Interviewer: What is the target, and where does the binder sit?

Designer: It is an SMP-30/gluconolactonase/LRE family protein from Pseudomonadota, possibly just one domain of it. The site takes in strands at both ends of the chain and a largely hydrophobic surface nearby.

Interviewer: These are the sequences, with a 66-residue minibinder as the start.

Target: VGALYRYSAGQREPLAAQLNDLIVPNGLAFSPDGRTMYLSDSHPSVQAIWAFDYDIDSGTPHNRRLFVDMRQHPGRPDGAAVDSEGGYWICANDAGLIHRFSPDGRLDRSLAVPVLKPSMCAFGGRDLDTLFVTSIRPAGDLSDQPLAGGVFALQPGVKGLEETFFNN

Starting binder: HLIVFLIMFTDSEGGIRVSIMGMSDMDEEDLETLKESIEEAFKDDEEKREKALEAAEKLYEIQKAQ

In silico complex, binder last:
């Protein structure tokens, strides 16, 4: 079982749960204007990317809606990042792809990586023009993906957004 | 102005996974008050508490290094 928690400066109350119906949440990211929040859930019973309207003044998400039904696309949703044009990039774990969804939820491009299990992605580099992708190294026969566990640098042709994020 | 989001779930092996994102940079006082809020929220669950505190400290360190 998973949850999304929110903290606001000066808050005296305990860390507040915003969503309690999550199982394997990931893919938290915000649109360039900060008014849309994205979140995925990769549990086999869910396989979805959600979008929320985000109230910048109060720091609260609302109007949760299905952004992408990941059952309609190869792979399971994992780590994600938003680019400067508003495209939502998500690792398609088990498919060896990084999908880009336009703000209206349509898949407009996919980039391949030489491994099946991309896990996290983030924009970086001097001009935020490089999409870095991490991957999982699974147990078993890896003859078809000898680079599993590696980190790859892709050139997506679009710049990312400046963000601070930590995964553990 | 400061908003921090934290995602937490239990993985298939029973381990606690935490991701954290800050919507703006924290100063040292912000980190202290965030940690107090975490301590209270998870006071009865040592593993969740420790993982969340670690995430908060690492977020601060990453922001400070930028």
């Amino acid at each position: 079982v998973g949850a999304l928690y929110r903290y606001s400066a000066g808050q005296r109350e305990p860390l507040a749960a915003q969503l309690n119906d999550l199982i394997v949440p990931n893919g938290l990211a915000f649109s360039p204007d900060g008014r849309t929040m994205y979140l995925s859930d990769s549990h086999p019973s869910v396989q979805a990317i959600w979008a929320f309207d985000y109230d910048i003044d109060s720091g609260t998400p609302h109007n949760r809606r299905l952004f992408v039904d990941m059952r309609q696309h190869p792979g399971r949703p994992d780590g994600a990042a938003v680019d400067s044009e508003g495209g939502y990039w998500i690792c398609a774990n088990d498919a060896g792809l990084i999908h880009r969804f336009s703000p209206d939820g349509r898949l407009d491009r996919s980039l391949a990586v030489p491994v099946l299990k991309p896990s996290m992605c983030a924009f970086g580099g001097r001009d935020l023009d490089t999409l870095f992708v991490t991957s999982i190294r699974p147990a078993g026969d890896l003859s078809d993906q000898p680079l599993a566990g590696g980190v790859f640098a892709l050139q997506p042709g679009v710049k990312g957004l400046e963000e601070t994020f930590f995964n553990n | 102005h400061l908003i921090v989001f934290l995602i937490m779930f239990t993985d298939s092996e029973g381990g606690i996974r935490v991701s954290i994102m800050g919507m703006s940079d924290m100063d040292e006082e912000d980190l202290e008050t965030l940690k107090e809020s975490i301590e209270e929220a998870f006071k009865d669950d040592e593993e969740k508490r420790e993982k969340a505190l670690e995430a908060a400290e690492k977020l601060y360190e990453i922001q400070k290094a930028q």

How do they fit together?

Designer: The binder's first strand pairs with the target from V1 to A9, and its second with target F166 and N168. Its first helix lies against target Y7, P14 and L15, its second against T164 and F166. All structures and outcomes here are computed, with no experimental check.

Interviewer: What happens when the binder takes the substitutions I3G, S19N, E40I and L59K?

Designer: The mutant ranks lower than the start. In the first strand, glycine gives up I3's packing against target R6, S8 and G59. Binder N19 loses the hydrogen bond to target N167, and K59 leaves target T164, although I40 still meets target P14. The binder also moves, and no single loss can be blamed.

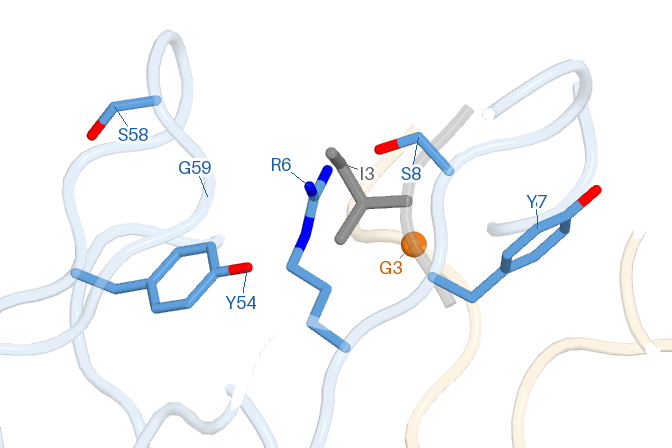
I3G near target R6, S8 and G59, with the old side chain gray, the new one orange and target residues blue. These views use one predicted model apiece and draw its polar contacts as dashes; some don't hold up in repeat predictions, and the text doesn't count them.

Interviewer: Back on the start, what about L6Y with S37H?

Designer: Predicted binding is greatly reduced. Binder L6 pairs with target Y5, but tyrosine lands among target L4, L28, F30 and Y54, where binder F5 belongs. Binder I3 takes over L2's bond to target A9, suggesting that the strand slips by one residue. In the first helix, H37 loses serine's hydrogen bonds to target L15.

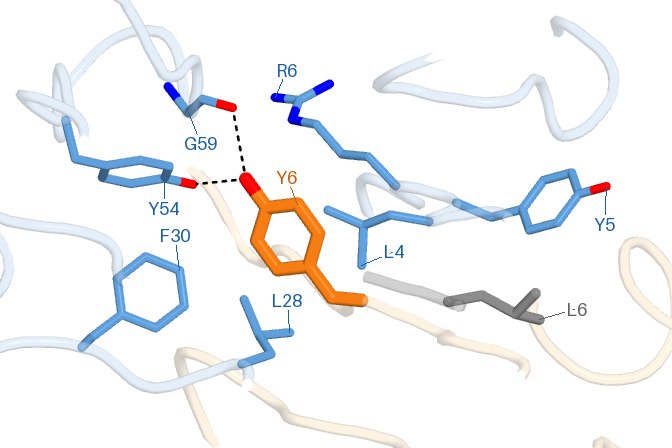
L6Y with target L4, Y5, L28, F30 and Y54.

Interviewer: And H1Q with F5W?

Designer: This pair is predicted to improve binding and becomes the best design so far. Tryptophan keeps phenylalanine's contacts with target L4, R6, L28, F30 and Y54, reaches Y5, Q18 and P61, and hydrogen-bonds to Y54. A larger ring with an NH donor plausibly fills this pocket better. Binder Q1 only grazes the target, so W5 is the likelier cause, though it is not isolated.

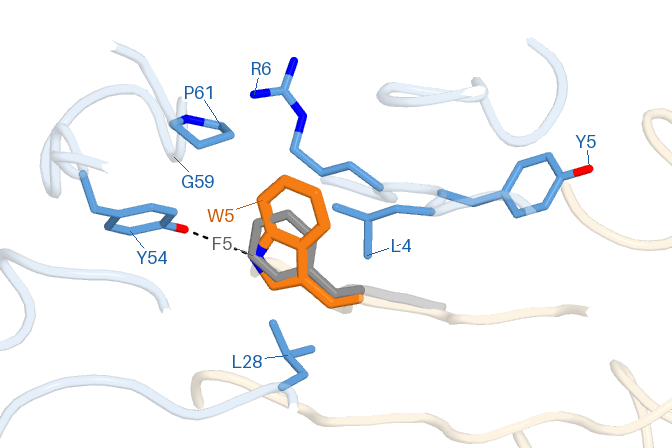
F5W among target L4, R6, L28, Y54 and P61.

Interviewer: Keeping those, how do L6K and T10V fare?

Designer: They rank far lower. Both first-strand positions lose their backbone bonds, 6 to target Y5 and 10 to target V1. The binder settles differently, with V10 against target P25 and K6 loosely near target R6, where like charges may be unwelcome.

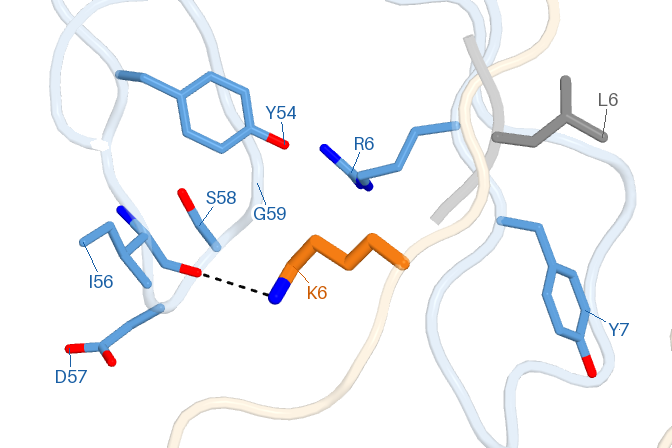
L6K near target R6, Y54 and G59, with the old binder overlaid on the new pose.

Interviewer: What do L34I and L59R do?

Designer: They are predicted to impair binding severely. Binder I34 still touches target Y7, while R59 abandons target T164, as lysine did. The second helix may need an uncharged side chain there, but isoleucine's branching could also strain the first helix.

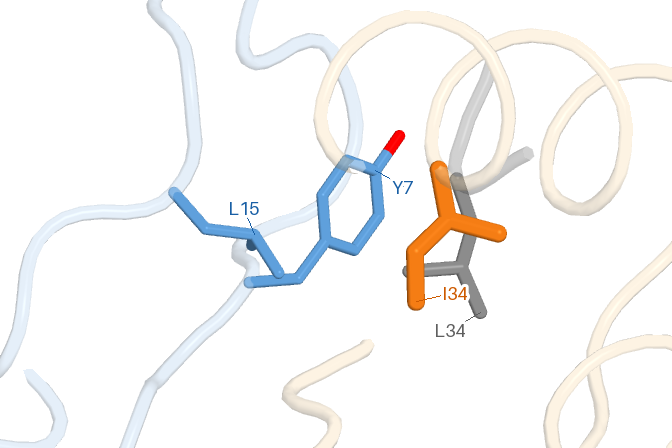
L34I beside target Y7 and L15.

Interviewer: How about F9Y and I20L?

Designer: Predicted binding is essentially unchanged, so neither is kept. Tyrosine rests against target V24 and P25 just as phenylalanine does, and its hydroxyl finds no partner on the target. In the second strand, L20 loses side-chain contact with target F166 but retains the backbone bond.

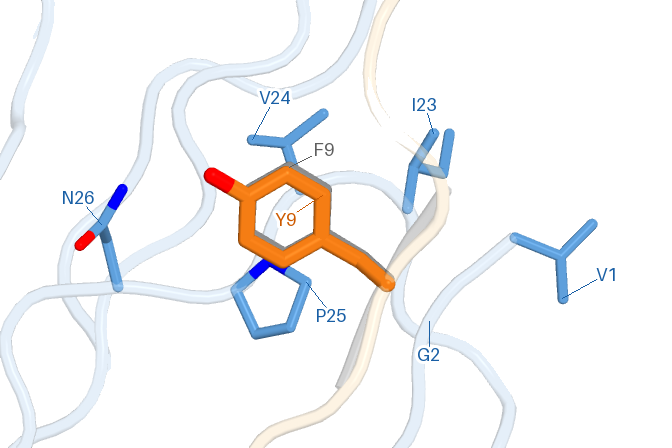
F9Y next to target V24 and P25.

Interviewer: And F9I together with Q63I?

Designer: That mutant falls far below the best design so far. Binder residue 9 leaves target V24 and P25 and pairs with target A3, normally binder M8's partner, so the strand again seems out of register. In the second helix, I63 loses glutamine's contact with target T164.

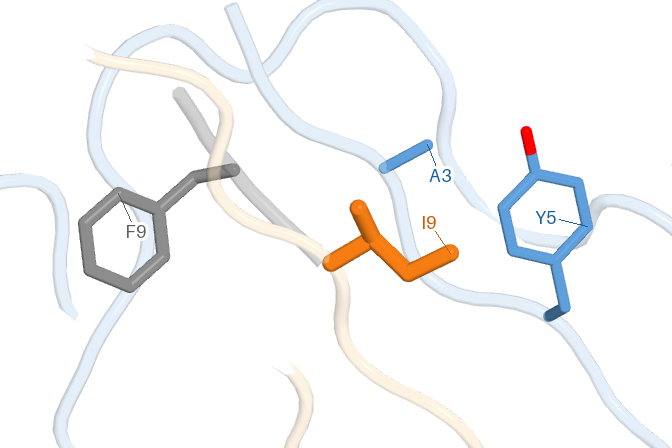
F9I with target A3 and Y5, the old binder superimposed on the new pose.

Interviewer: What comes of V4W, I7W, S19H and K51L?

Designer: Predicted binding drops sharply. Binder W4 loses valine's pairing with target Y7, and W7 moves off target P25 and L39 toward F30 and F165. Binder H19 trades target N167 for R6, Q18 and Y54, while L51 reaches target Y7 and A9. The new contacts belong to a displaced binder, perhaps because the added bulk cannot fit the original arrangement.

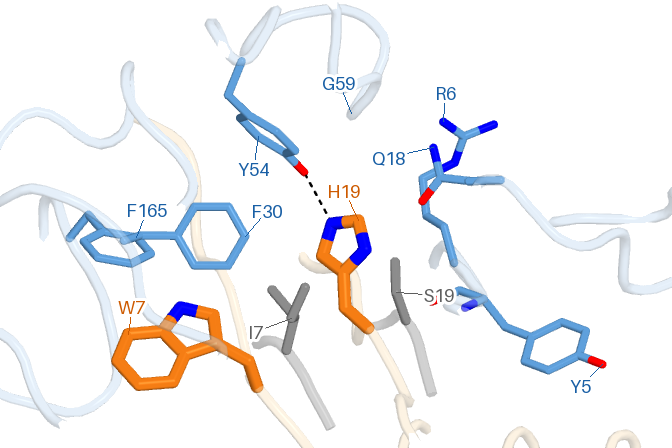
I7W and S19H with target R6, Q18, F30, Y54 and F165, the old binder laid over the new pose.

Interviewer: What about Q1Y and L6F?

Designer: This mutant ranks much lower. Binder Y1 is peripheral, like the glutamine it replaces. Binder F6 keeps leucine's pairing with target Y5 and adds contact with target L15, which binder F42 loses. The ring may crowd the first helix, but these small changes do not explain so large a drop.

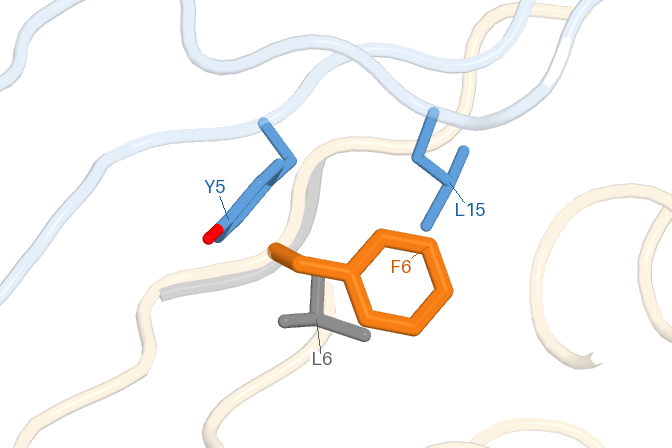
L6F beside target Y5 and L15.

Interviewer: What is the outcome of L6I, I7M, M23L and S24G?

Designer: Predicted binding is improved, making this the best design so far. Binder M7 keeps isoleucine's contacts with target P25, N26, L28 and L39 and extends to L4 and F165, plausibly because its flexible chain follows the hydrophobic hollow. In the second strand, L23 adds target Y54 to F30. Binder I6, a good strand former, holds the backbone bond to target Y5 without leucine's side-chain contact, and G24 stays clear of the target. The credit belongs to the set.

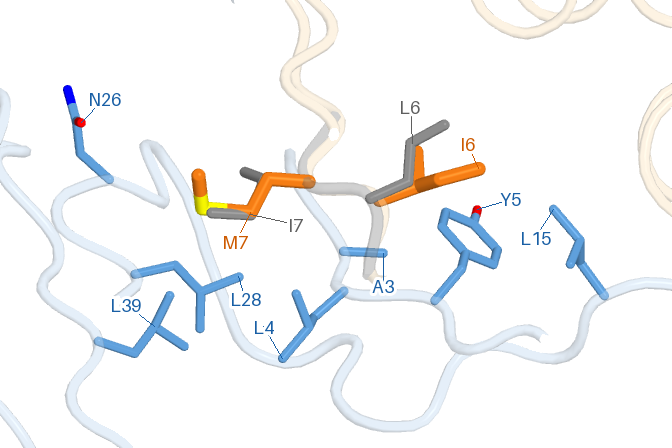
I7M and L6I with target L4, Y5, N26, L28 and L39.

Interviewer: With those carried forward, what do R17F, I38L, K58Y and Q63M do?

Designer: They are predicted to impair binding. Binder F17 loses arginine's hydrogen bond to the backbone of target N168. On the second helix, Y58 and M63 let go of target F166 and T164, and only L38 keeps its partner, target L15. Extra hydrophobicity seems of little use when it makes no contact.

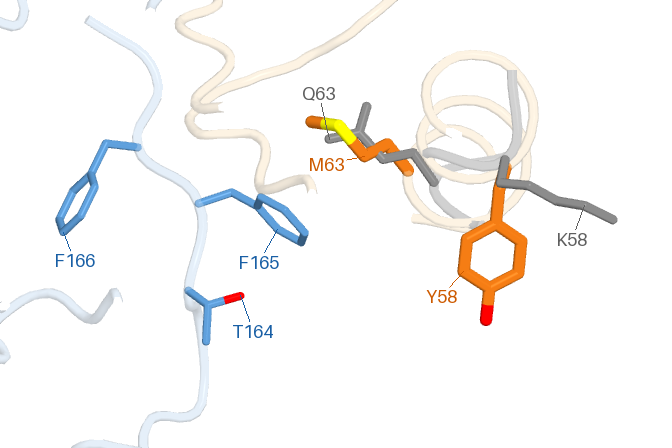
Q63M and K58Y near target T164, F165 and F166.

Interviewer: And F9P with A41K?

Designer: The ranking is about level, and the best design so far stays. Binder P9 only brushes target V24 and P25, but neighbouring T10 gains a backbone bond to target I23, which may compensate. In the first helix, K41 exchanges target P14 for Y5 and keeps L15. A ring at binder position 9 need not be aromatic, it appears.

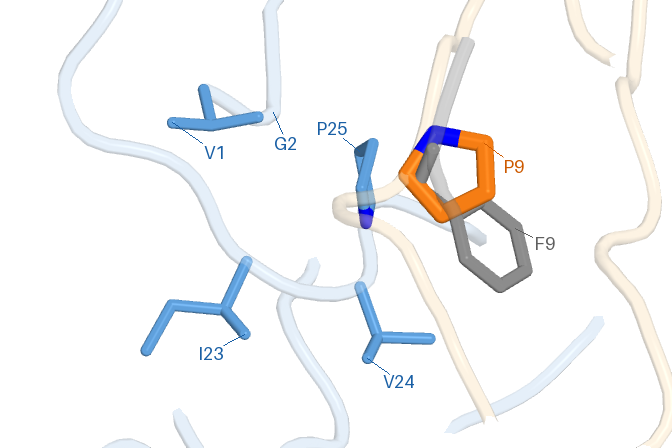
F9P with target G2, I23, V24 and P25.

Interviewer: What follows from F9L, R17Q, L34P and A41F?

Designer: The mutant ranks far lower. It has no reliable predicted placement, so new contacts cannot be read. The replaced residues engage target V24 and P25, N168, Y7, and P14 and L15, respectively. Proline may break the first helix, but that is an inference from chemistry alone.

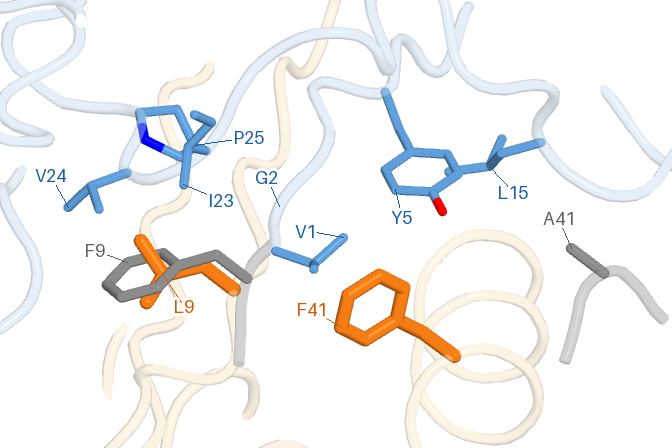
F9L and A41F with target Y5, L15, V24 and P25.

Interviewer: How do T10Y, R17N, F42I and K58W compare?

Designer: Predicted binding is much weaker. Binder Y10 and N17 lose the hydrogen bonds to target V1 and N168, and the smaller I42 no longer reaches target Y5. Binder W58 meets target F166, as lysine does. Loosening both ends of the target chain together may account for the drop.

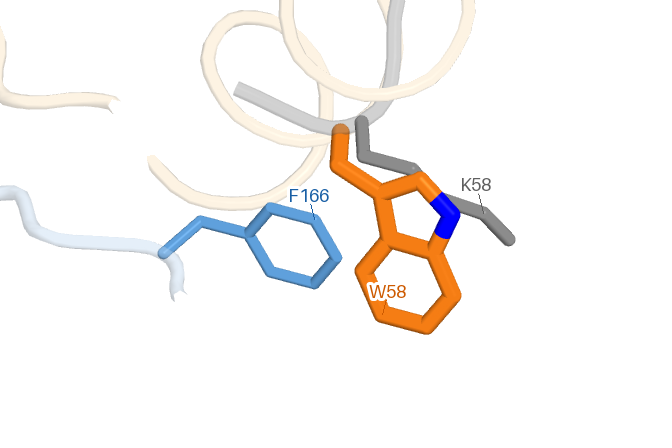
K58W beside target F166.

Interviewer: What about V4T, L34Y, E40N and E54Q?

Designer: They are predicted to impair binding strongly. Binder T4 keeps the backbone bond to target Y7 but loses valine's packing there, perhaps because a hydroxyl suits the ring less than a methyl. Binder Y34 retains target Y7 and adds L15, N40 still touches target P14, and position 54 has little contact either way. The size of the drop is not evident from the contacts.

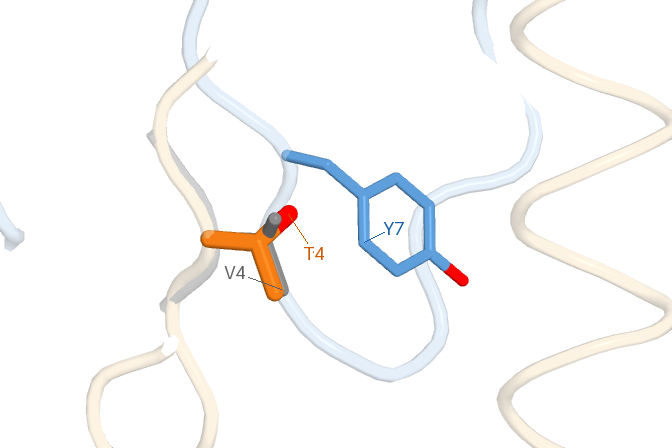
V4T against target Y7.

Interviewer: And I3T, M7E, S37G and I62S?

Designer: Predicted binding is heavily reduced. Binder E7 puts a charge in the hydrophobic hollow and loses target L39 and F165, which is probably costly. The others shrink: T3 gives up target S8 and G59, G37 loses target Y7 and E13, and S62 leaves target T164 and F166. A new salt bridge from binder E36 to target R12 does not make up for it.

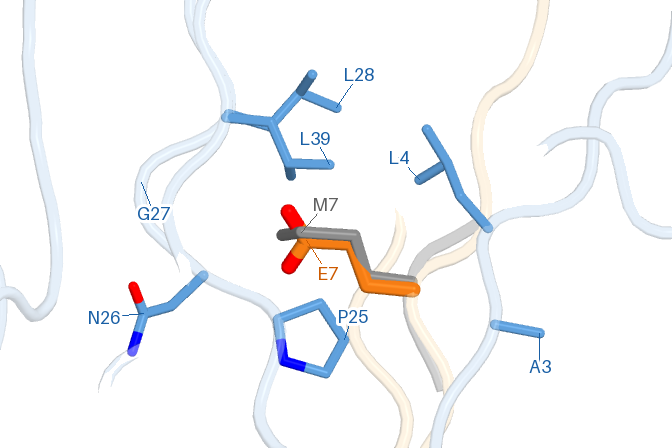
M7E among target L4, P25, N26, L28 and L39.

Interviewer: What do S19G and M21A do?

Designer: The mutant ranks lower. Glycine removes serine's hydrogen bond to target N167 and may loosen the second strand. Alanine still touches target F165 but falls short of L28 and F30, presumably leaving a gap where methionine sits.

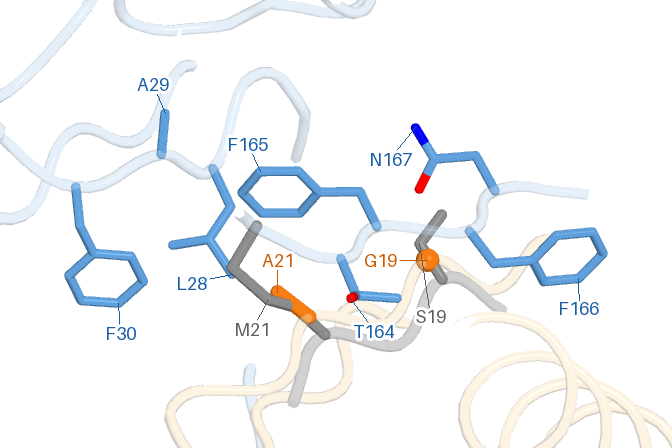
M21A and S19G with target L28, F30, F165 and N167.

Interviewer: Which design is best overall?

Designer: The one with H1Q, F5W, L6I, I7M, M23L and S24G. It ranks far above the start, and its interface is predicted with confidence.

Final binder: QLIVWIMMFTDSEGGIRVSIMGLGDMDEEDLETLKESIEEAFKDDEEKREKALEAAEKLYEIQKAQ

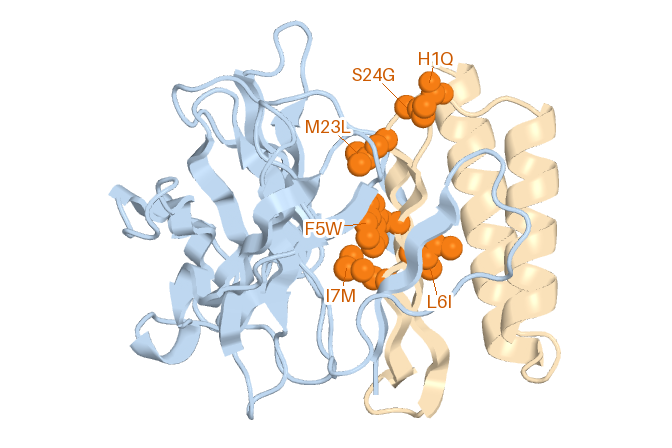
The final complex, with the target pale blue, the binder pale orange and side chains that differ from the start as orange spheres.

Interviewer: So what does this target want from a binder?

Designer: The predictions favor two strands paired in register with the ends of the target chain, with hydrophobic side chains filling the surface between. The best design has tryptophan at binder position 5, reaching target Y54, flexible methionines at 7 and 21 against target L28 and F165, and leucine at 23 against target F30.

Around that core, they favor branched aliphatic residues at binder positions 3, 4 and 6, and hydrogen bonds from binder T10, R17, S19 and S37. The helices contribute leucine at 34 against target Y7, phenylalanine at 42 against Y5, and L59, I62 and Q63 against T164. Binder position 9 tolerates tyrosine or proline in the combinations seen.

The predictions argue against aromatics or lysine at binder position 6, charge at 7 or 59, proline in the first helix, and trimming the side chains at 3, 21 or 62. Each warning comes from combined substitutions, so it is firmer for the pattern than for any one residue.